Scientist: The target is a helix-turn-helix protein from Lachnospiraceae, possibly a single domain, and the binder is an 89-residue minibinder.

Target: MEESGGTTEKIGERIYKQRKRKRLTQQELADKMYIPKSTISAYENNKVDIKGSVITELSRHLETTPNYLLGYETSNNSFVNEALELLQSIKDEKVQEILIVQIKTITNKLEDTEERRRLHG

Starting binder: SLSLEEQLDIIAANLRTNIARYERWVDEGDPAIDALEDQIWAERRRYGSIVVELAETDPAAAARYSRAGDELERRIFELEERRERLAAQ

The predicted pose of the binder on its target:
């Protein structure tokens, strides 16, 4: 099969995007963190591994989360958010199991329907 | 092939030209301004990666280009803030 066209966005790219969003130059971010500008540049270009404590500090100054920088941020889809709130309110384990089975059944049926559409269309 | 400094000089010249165009388009409201902004940021990102590469062999030169890059970034930020203020009026 052909190589997929996507590469996983690295932490350096996420740092860069958040620094740009905050309208900070590399020197300004370095000043806020009390580290050399060359260290910020190395982080943004994925030249060095970044310690967890540094990721936390970056998150604070860039007003984002460690999860976003690490690539674990969840979707902000309104349907998913509403579903999450509803599911979190359901405490009965038997009800939870039934819902999971039903969701799996629905998703499998949708995948089957989508595959048939692609084959005919 | 071009040296790293020659590449940086060319990209910086392109950035200055495109930033000047962006400034005019901020004031005029040109519909292509988003694409120009994307191009500016792509060139700024490429500039930064070449500075990092240059630092491996010539740290003093890399430091000078790094400062120039920050100055270009600050100008872009100023124009983006102006664009936001005009859009809010």
């Amino acid at each position: 099969m052909e190589e997929s066209g996507g590469t996983t966005e690295k932490i350096g790219e996420r740092i860069y995007k958040q620094r740009k969003r905050k309208r900070l130059t590399q020197q300004e971010l370095a000043d806020k963190m009390y580290i050399p500008k060359s260290t910020i540049s190395a982080y943004e270009n994925n030249k060095v591994d970044i310690k967890g404590s540094v990721i936390t500090e970056l998150s604070r100054h860039l007003e984002t989360t460690p999860n976003y920088l690490l690539g674990y941020e969840t979707s902000n889809n309104s349907f998913v958010n509403e579903a999450l709130e509803l599911l979190q309110s359901i405490k009965d384990e038997k009800v939870q199991e039934i819902l999971i089975v039903q969701i799996k059944t629905i998703t499998n049926k949708l995948e089957d329907t989508e595959e048939r559409r692609r084959l005919h269309g | 092939s071009l040296s790293l400094e020659e590449q940086l000089d060319i990209i910086a010249a392109n950035l200055r030209t495109n930033i000047a165009r962006y400034e005019r388009w901020v004031d005029e409201g040109d519909p292509a301004i988003d694409a120009l902004e994307d191009q500016i940021w792509a060139e700024r990102r490429r500039y930064g990666s070449i500075v990092v590469e240059l630092a491996e062999t010539d740290p003093a030169a890399a430091a000078r280009y790094s400062r120039a890059g920050d100055e270009l970034e600050r100008r872009i930020f100023e124009l983006e803030e102006r664009r936001e203020r005009l859009a809010a009026q």

How does it sit?

Colleague: Binder helix 2 lays W41 on target K20, R45 on Y16, and V52 on S41, N45 and K47. On helix 3, F77 packs against target K20, R23, L24 and T25, while binder D70, E73, E80 and E84 form salt bridges with target K37, R19 and R23. All structures and changes in binding here are computed, and none is confirmed by measurement.

Scientist: The best design so far is our template. In the first trial, do E to K at position 80 and E to R at position 81 help or hurt?

Colleague: They hurt predicted binding badly. Binder E80 pairs with target R23, and E81 packs against it. Two positive side chains would probably repel that arginine, and the variant has no reliable pose.

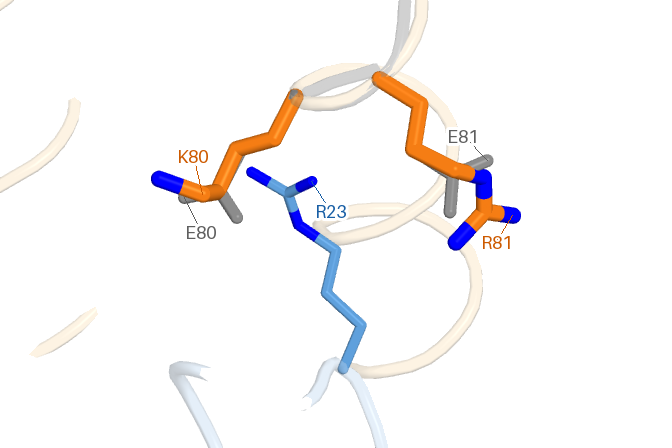
E to K at 80 and E to R at 81 near target R23, overlaid on the earlier pose, with old side chains gray, new ones orange and target residues blue. Only one of the repeated predictions is pictured each time, with dashes for its possible hydrogen bonds; a bond that most other predictions lack is treated as absent in the text.

Scientist: Does R to I at position 45 improve on the template?

Colleague: No, predicted binding declines. On helix 2, R45 bridges to target E13, packs on Y16 and hydrogen-bonds to the E44 backbone. Isoleucine cannot make either polar contact, and its placement is uncertain.

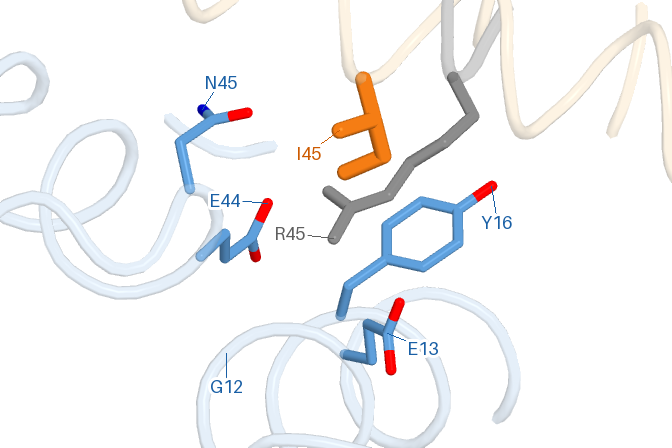
R to I at 45, with target E13, Y16 and E44.

Scientist: Consider R to F at position 45 with V to D at position 52. Is binding raised, lowered or preserved?

Colleague: Lowered, in the prediction, with no dependable pose. Phenylalanine also lacks arginine's polar tip, while aspartate puts a charge where valine packs on target S41, N45 and K47. Either could be responsible.

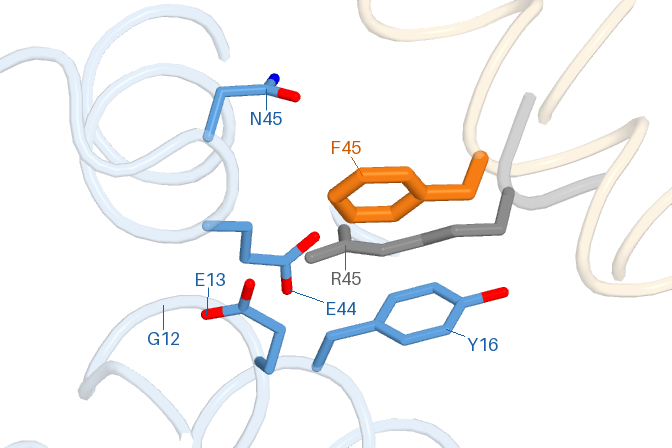
R to F at 45, with target E13, Y16 and E44.

Scientist: Would ordering F to W at position 77 give me a better binder?

Colleague: No, a much worse one is predicted. F77 fits against target K20 and the R23 to T25 loop. The larger ring may not fit there, though no clear pose emerges to show it.

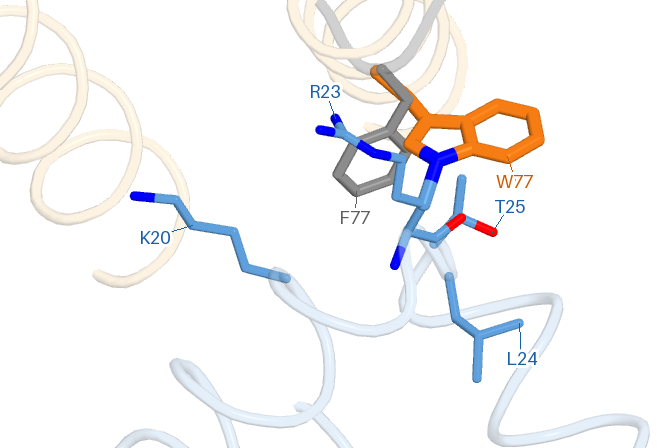
F to W at 77, with target K20, R23, L24 and T25.

Scientist: Say whether F to L at position 77 helps or hurts.

Colleague: It hurts predicted binding severely, leaving the docking unresolved. Leucine is still hydrophobic, but presumably covers that four-residue patch less well than a flat ring.

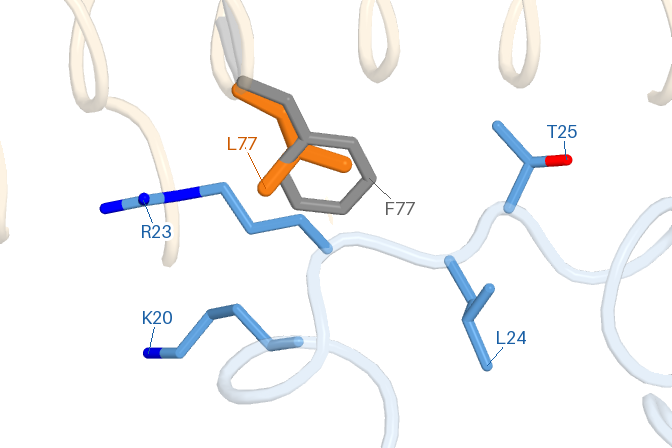
F to L at 77, overlaid on the earlier pose beside target K20 and R23 to T25.

Scientist: Is binding improved with F to V at position 77?

Colleague: No, it is predicted to fall sharply, again without a settled pose. Valine is shorter still. With larger and smaller replacements both losing, this site seems to select for shape.

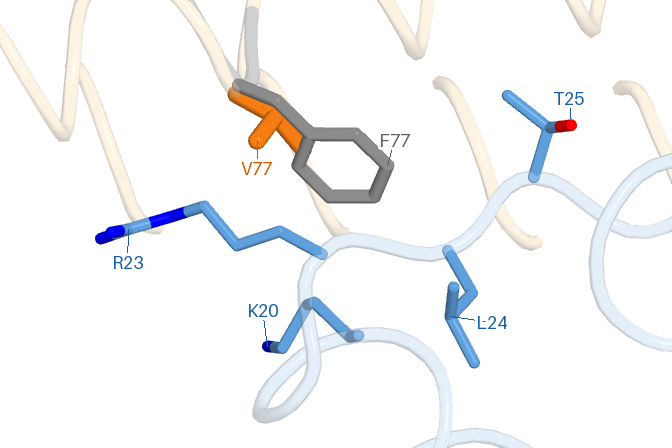
F to V at 77, overlaid on the earlier pose beside target K20 and R23 to T25.

Scientist: Take A to E at position 55 with E to D at position 84. What happens to binding?

Colleague: The prediction rises, and both enter the template. On helix 2, E55 grazes target S38, where alanine has no steady contact. On helix 3, the shorter D84 keeps the salt bridge to target R23. These small differences don't explain the gain or say which change supplies it.

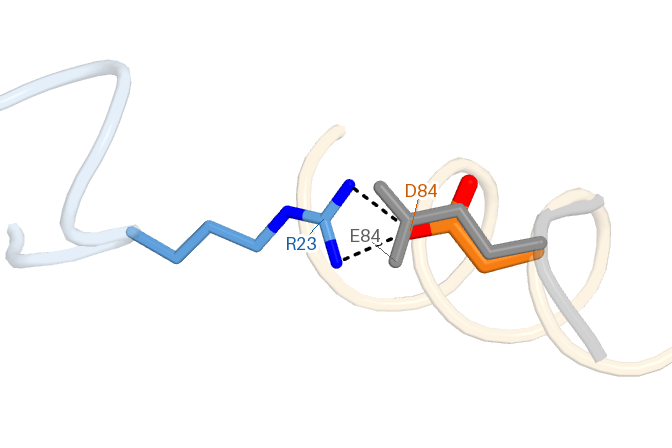
E to D at 84, with target R23.

Scientist: Would E to H at position 73 with F to A at position 77 make a better binder?

Colleague: No, a far weaker one is expected, and it cannot be placed reliably. Histidine gives up the negative charge that pairs with target R19, and alanine removes the ring lying against the loop. The earlier trials at 77 suggest that loss alone could suffice.

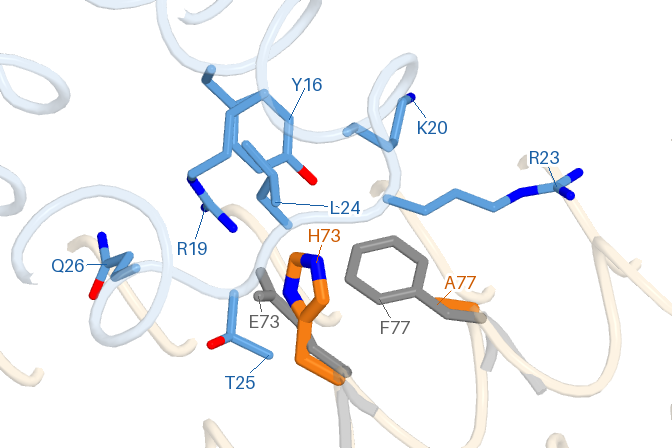
E to H at 73 and F to A at 77, overlaid on the earlier pose near target R19, K20 and R23 to T25.

Scientist: Does R to Y at position 67 help or hurt?

Colleague: It hurts, by the prediction. At this helix 3 position, both side chains only brush target K37, so the contacts leave the decline unexplained.

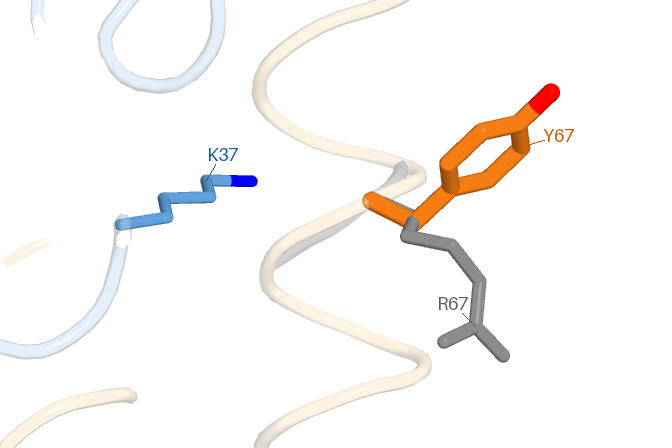
R to Y at 67, with target K37.

Scientist: Against the template, do W to F at position 41 and E to M at position 80 improve binding?

Colleague: Yes, predicted binding improves, and both are kept. F41 still packs on target K20, though a backbone hydrogen bond with Y16 drops out. M80 trades a salt bridge with target R23 for packing, plausibly along the arginine's hydrocarbon stem. This trial cannot divide the credit.

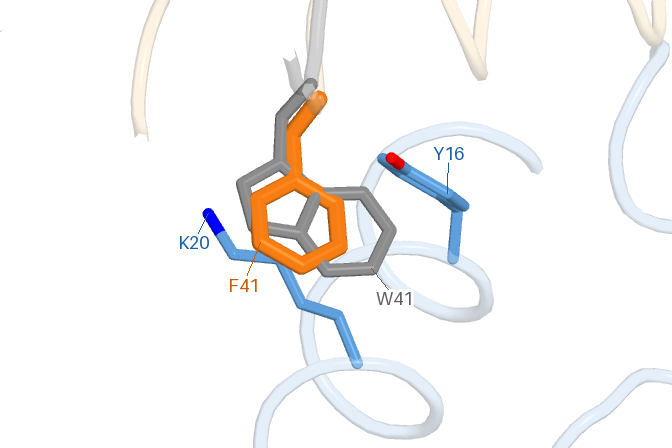
W to F at 41, with target Y16 and K20.

Scientist: Consider R to L at position 45 with D to H at position 70. Which way does binding move?

Colleague: Far down in the model, with no trustworthy pose. Leucine forfeits the polar contacts with target E13 and E44. On helix 3, D70 bridges to target K37, packs on T25 and hydrogen-bonds to the Q27 backbone, a combination histidine is unlikely to reproduce.

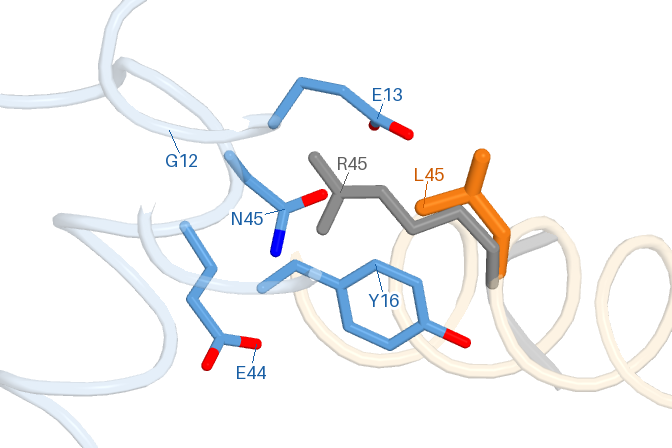
R to L at 45, overlaid on the earlier pose near target E13, Y16 and E44.

Scientist: Would I get a better binder from F to Y at position 41 with E to T at position 55?

Colleague: No, a much poorer one is predicted. Tyrosine adds a hydroxyl to the ring lying on target K20, and threonine removes a charge near S38. With the pose uncertain, neither can be singled out.

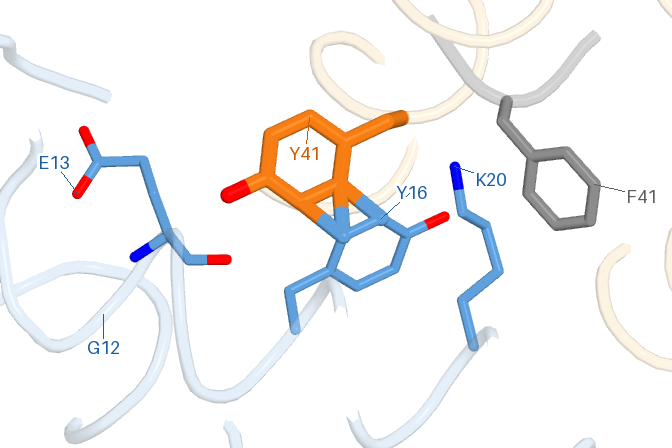
F to Y at 41, with target Y16 and K20.

Scientist: Say whether R to D at position 67 hurts or helps.

Colleague: It helps predicted binding and joins the template. Arginine barely reaches the like-charged target K37, whereas aspartate forms a salt bridge with it, the likely source of the gain. Binder S66 loses a backbone hydrogen bond with K37, but D70 gains one to the target's Q26 backbone, and binder E81 engages target R23.

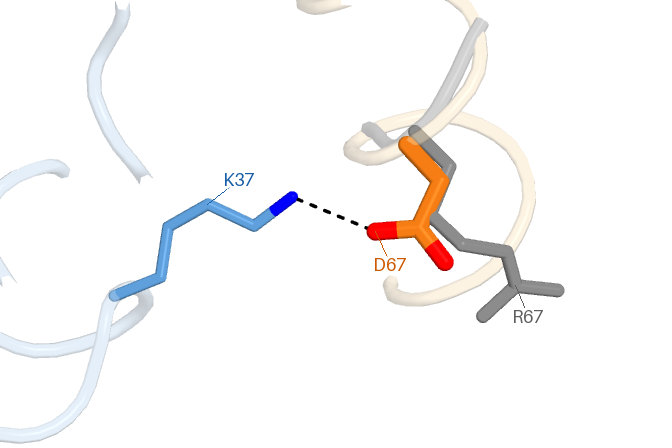
R to D at 67, with target K37.

Scientist: Does the version with F to Q at position 41 and E to Q at position 55 bind better?

Colleague: No, computed binding drops steeply, and no convincing pose remains. Position 41 loses its aromatic face against target K20, and position 55 loses its charge near S38. The ring may matter more, given its fuller contact, but that is untested.

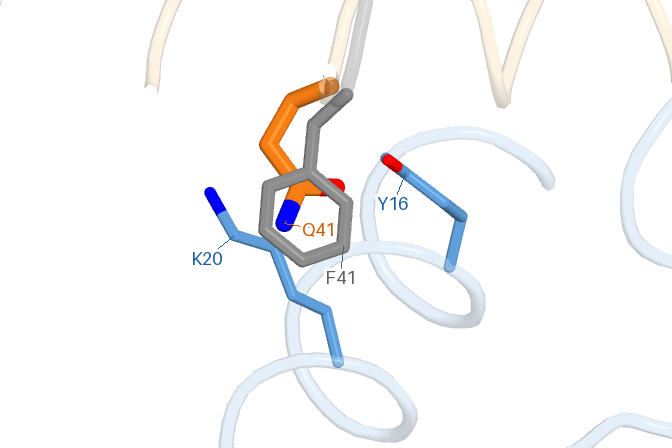
F to Q at 41, overlaid on the earlier pose near target Y16 and K20.

Scientist: Consider N to D at position 18 with G to D at position 48. Do they raise, lower or preserve binding?

Colleague: They raise it in the prediction, and both carry forward. Position 18, on helix 1, has no steady target contact either way. On helix 2, G48 only skims target N45, while D48 hydrogen-bonds to Q26, S41 and N45. That network may outweigh the like charge of target E44 nearby, although the change isn't tested alone.

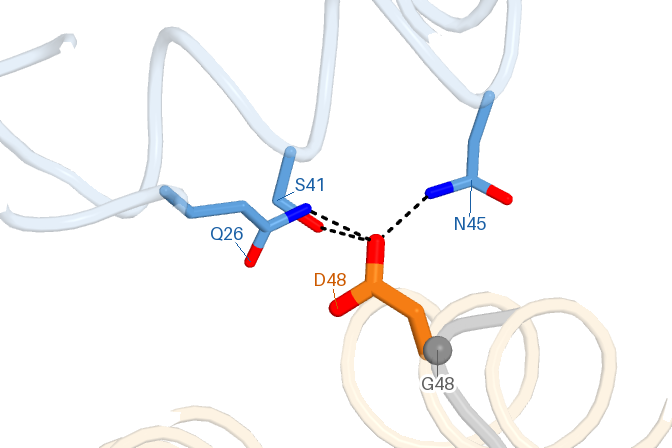
G to D at 48, with target Q26, S41 and N45.

Scientist: Would ordering F to Y at position 41 with F to L at position 77 get me a better binder?

Colleague: No, a far worse one is expected. Y41 packs on target Y16 as well as K20. L77 keeps the loop contacts but loses K20, and binder D70 loses target T25 and Q26. Leucine already fares badly alone, so tyrosine need not be the cause.

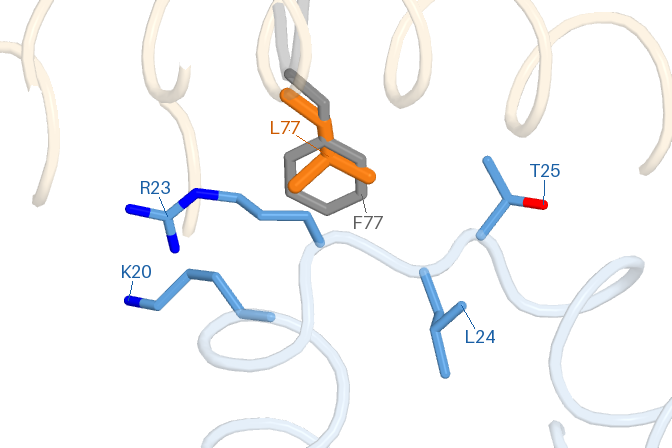
F to L at 77, with target K20, R23, L24 and T25.

Scientist: Does M to E at position 80 help or hurt?

Colleague: It hurts predicted binding greatly, even though glutamate forms salt bridges with target K20 and R23. Methionine's packing on R23 goes, as does binder E81's, and D70 loses some contact with target Q26 and K37 while helix 2 gains some with Y16 and K17. I infer that nonpolar cover is worth more here than exposed charge pairs.

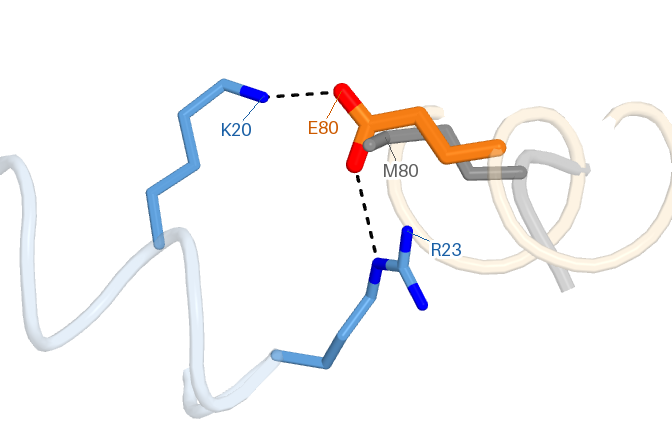
M to E at 80, with target K20 and R23.

Scientist: Compared with the template, do D to R at position 67 and I to V at position 76 improve binding?

Colleague: No, modelled binding declines. R67 loses the salt bridge to target K37, while neither residue at 76, on helix 3, has a steady target contact. That fits the earlier gain from aspartate at 67, though valine could contribute.

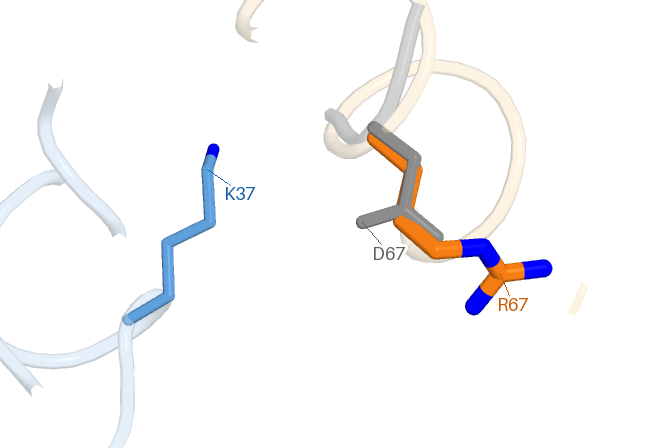
D to R at 67, with target K37.

Scientist: Which design is best overall?

Colleague: The template from trial 15, carrying D18, F41, D48, E55, D67, M80 and D84. It has a confidently modelled interface and is predicted to bind far better than the start.

Final binder: SLSLEEQLDIIAANLRTDIARYERWVDEGDPAIDALEDQIFAERRRYDSIVVELEETDPAAAARYSDAGDELERRIFELMERRDRLAAQ

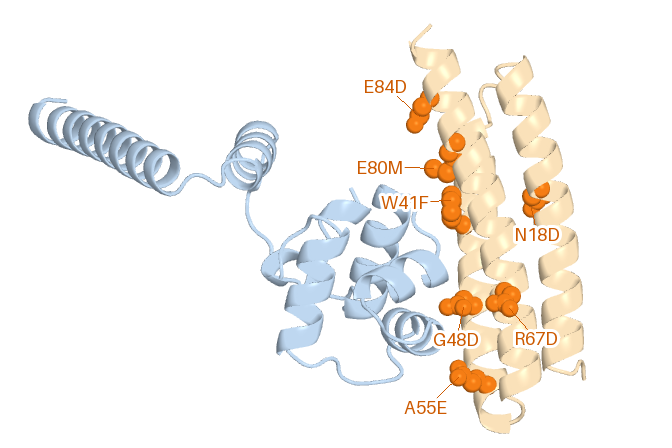
The final complex, with the target pale blue, the binder pale orange and side chains that differ from the start as orange spheres.

Scientist: So what does this target want from a binder?

Colleague: The predictions favor phenylalanine at binder position 77 against target K20 and the adjoining loop, flanked by F41 on K20 and M80 on R23. Around that packing, they favor acids facing the target's positive residues: D67 and D70 at K37, E73 at R19 and D84 at R23. On helix 2, they favor R45 reaching target Y16 and the E44 backbone, and D48 among target Q26, S41 and N45, with V52 packing alongside. They disfavor resizing F77, making 45 hydrophobic, putting positive charges beside target R23 or K37, and trading the packing at 80 for salt bridges.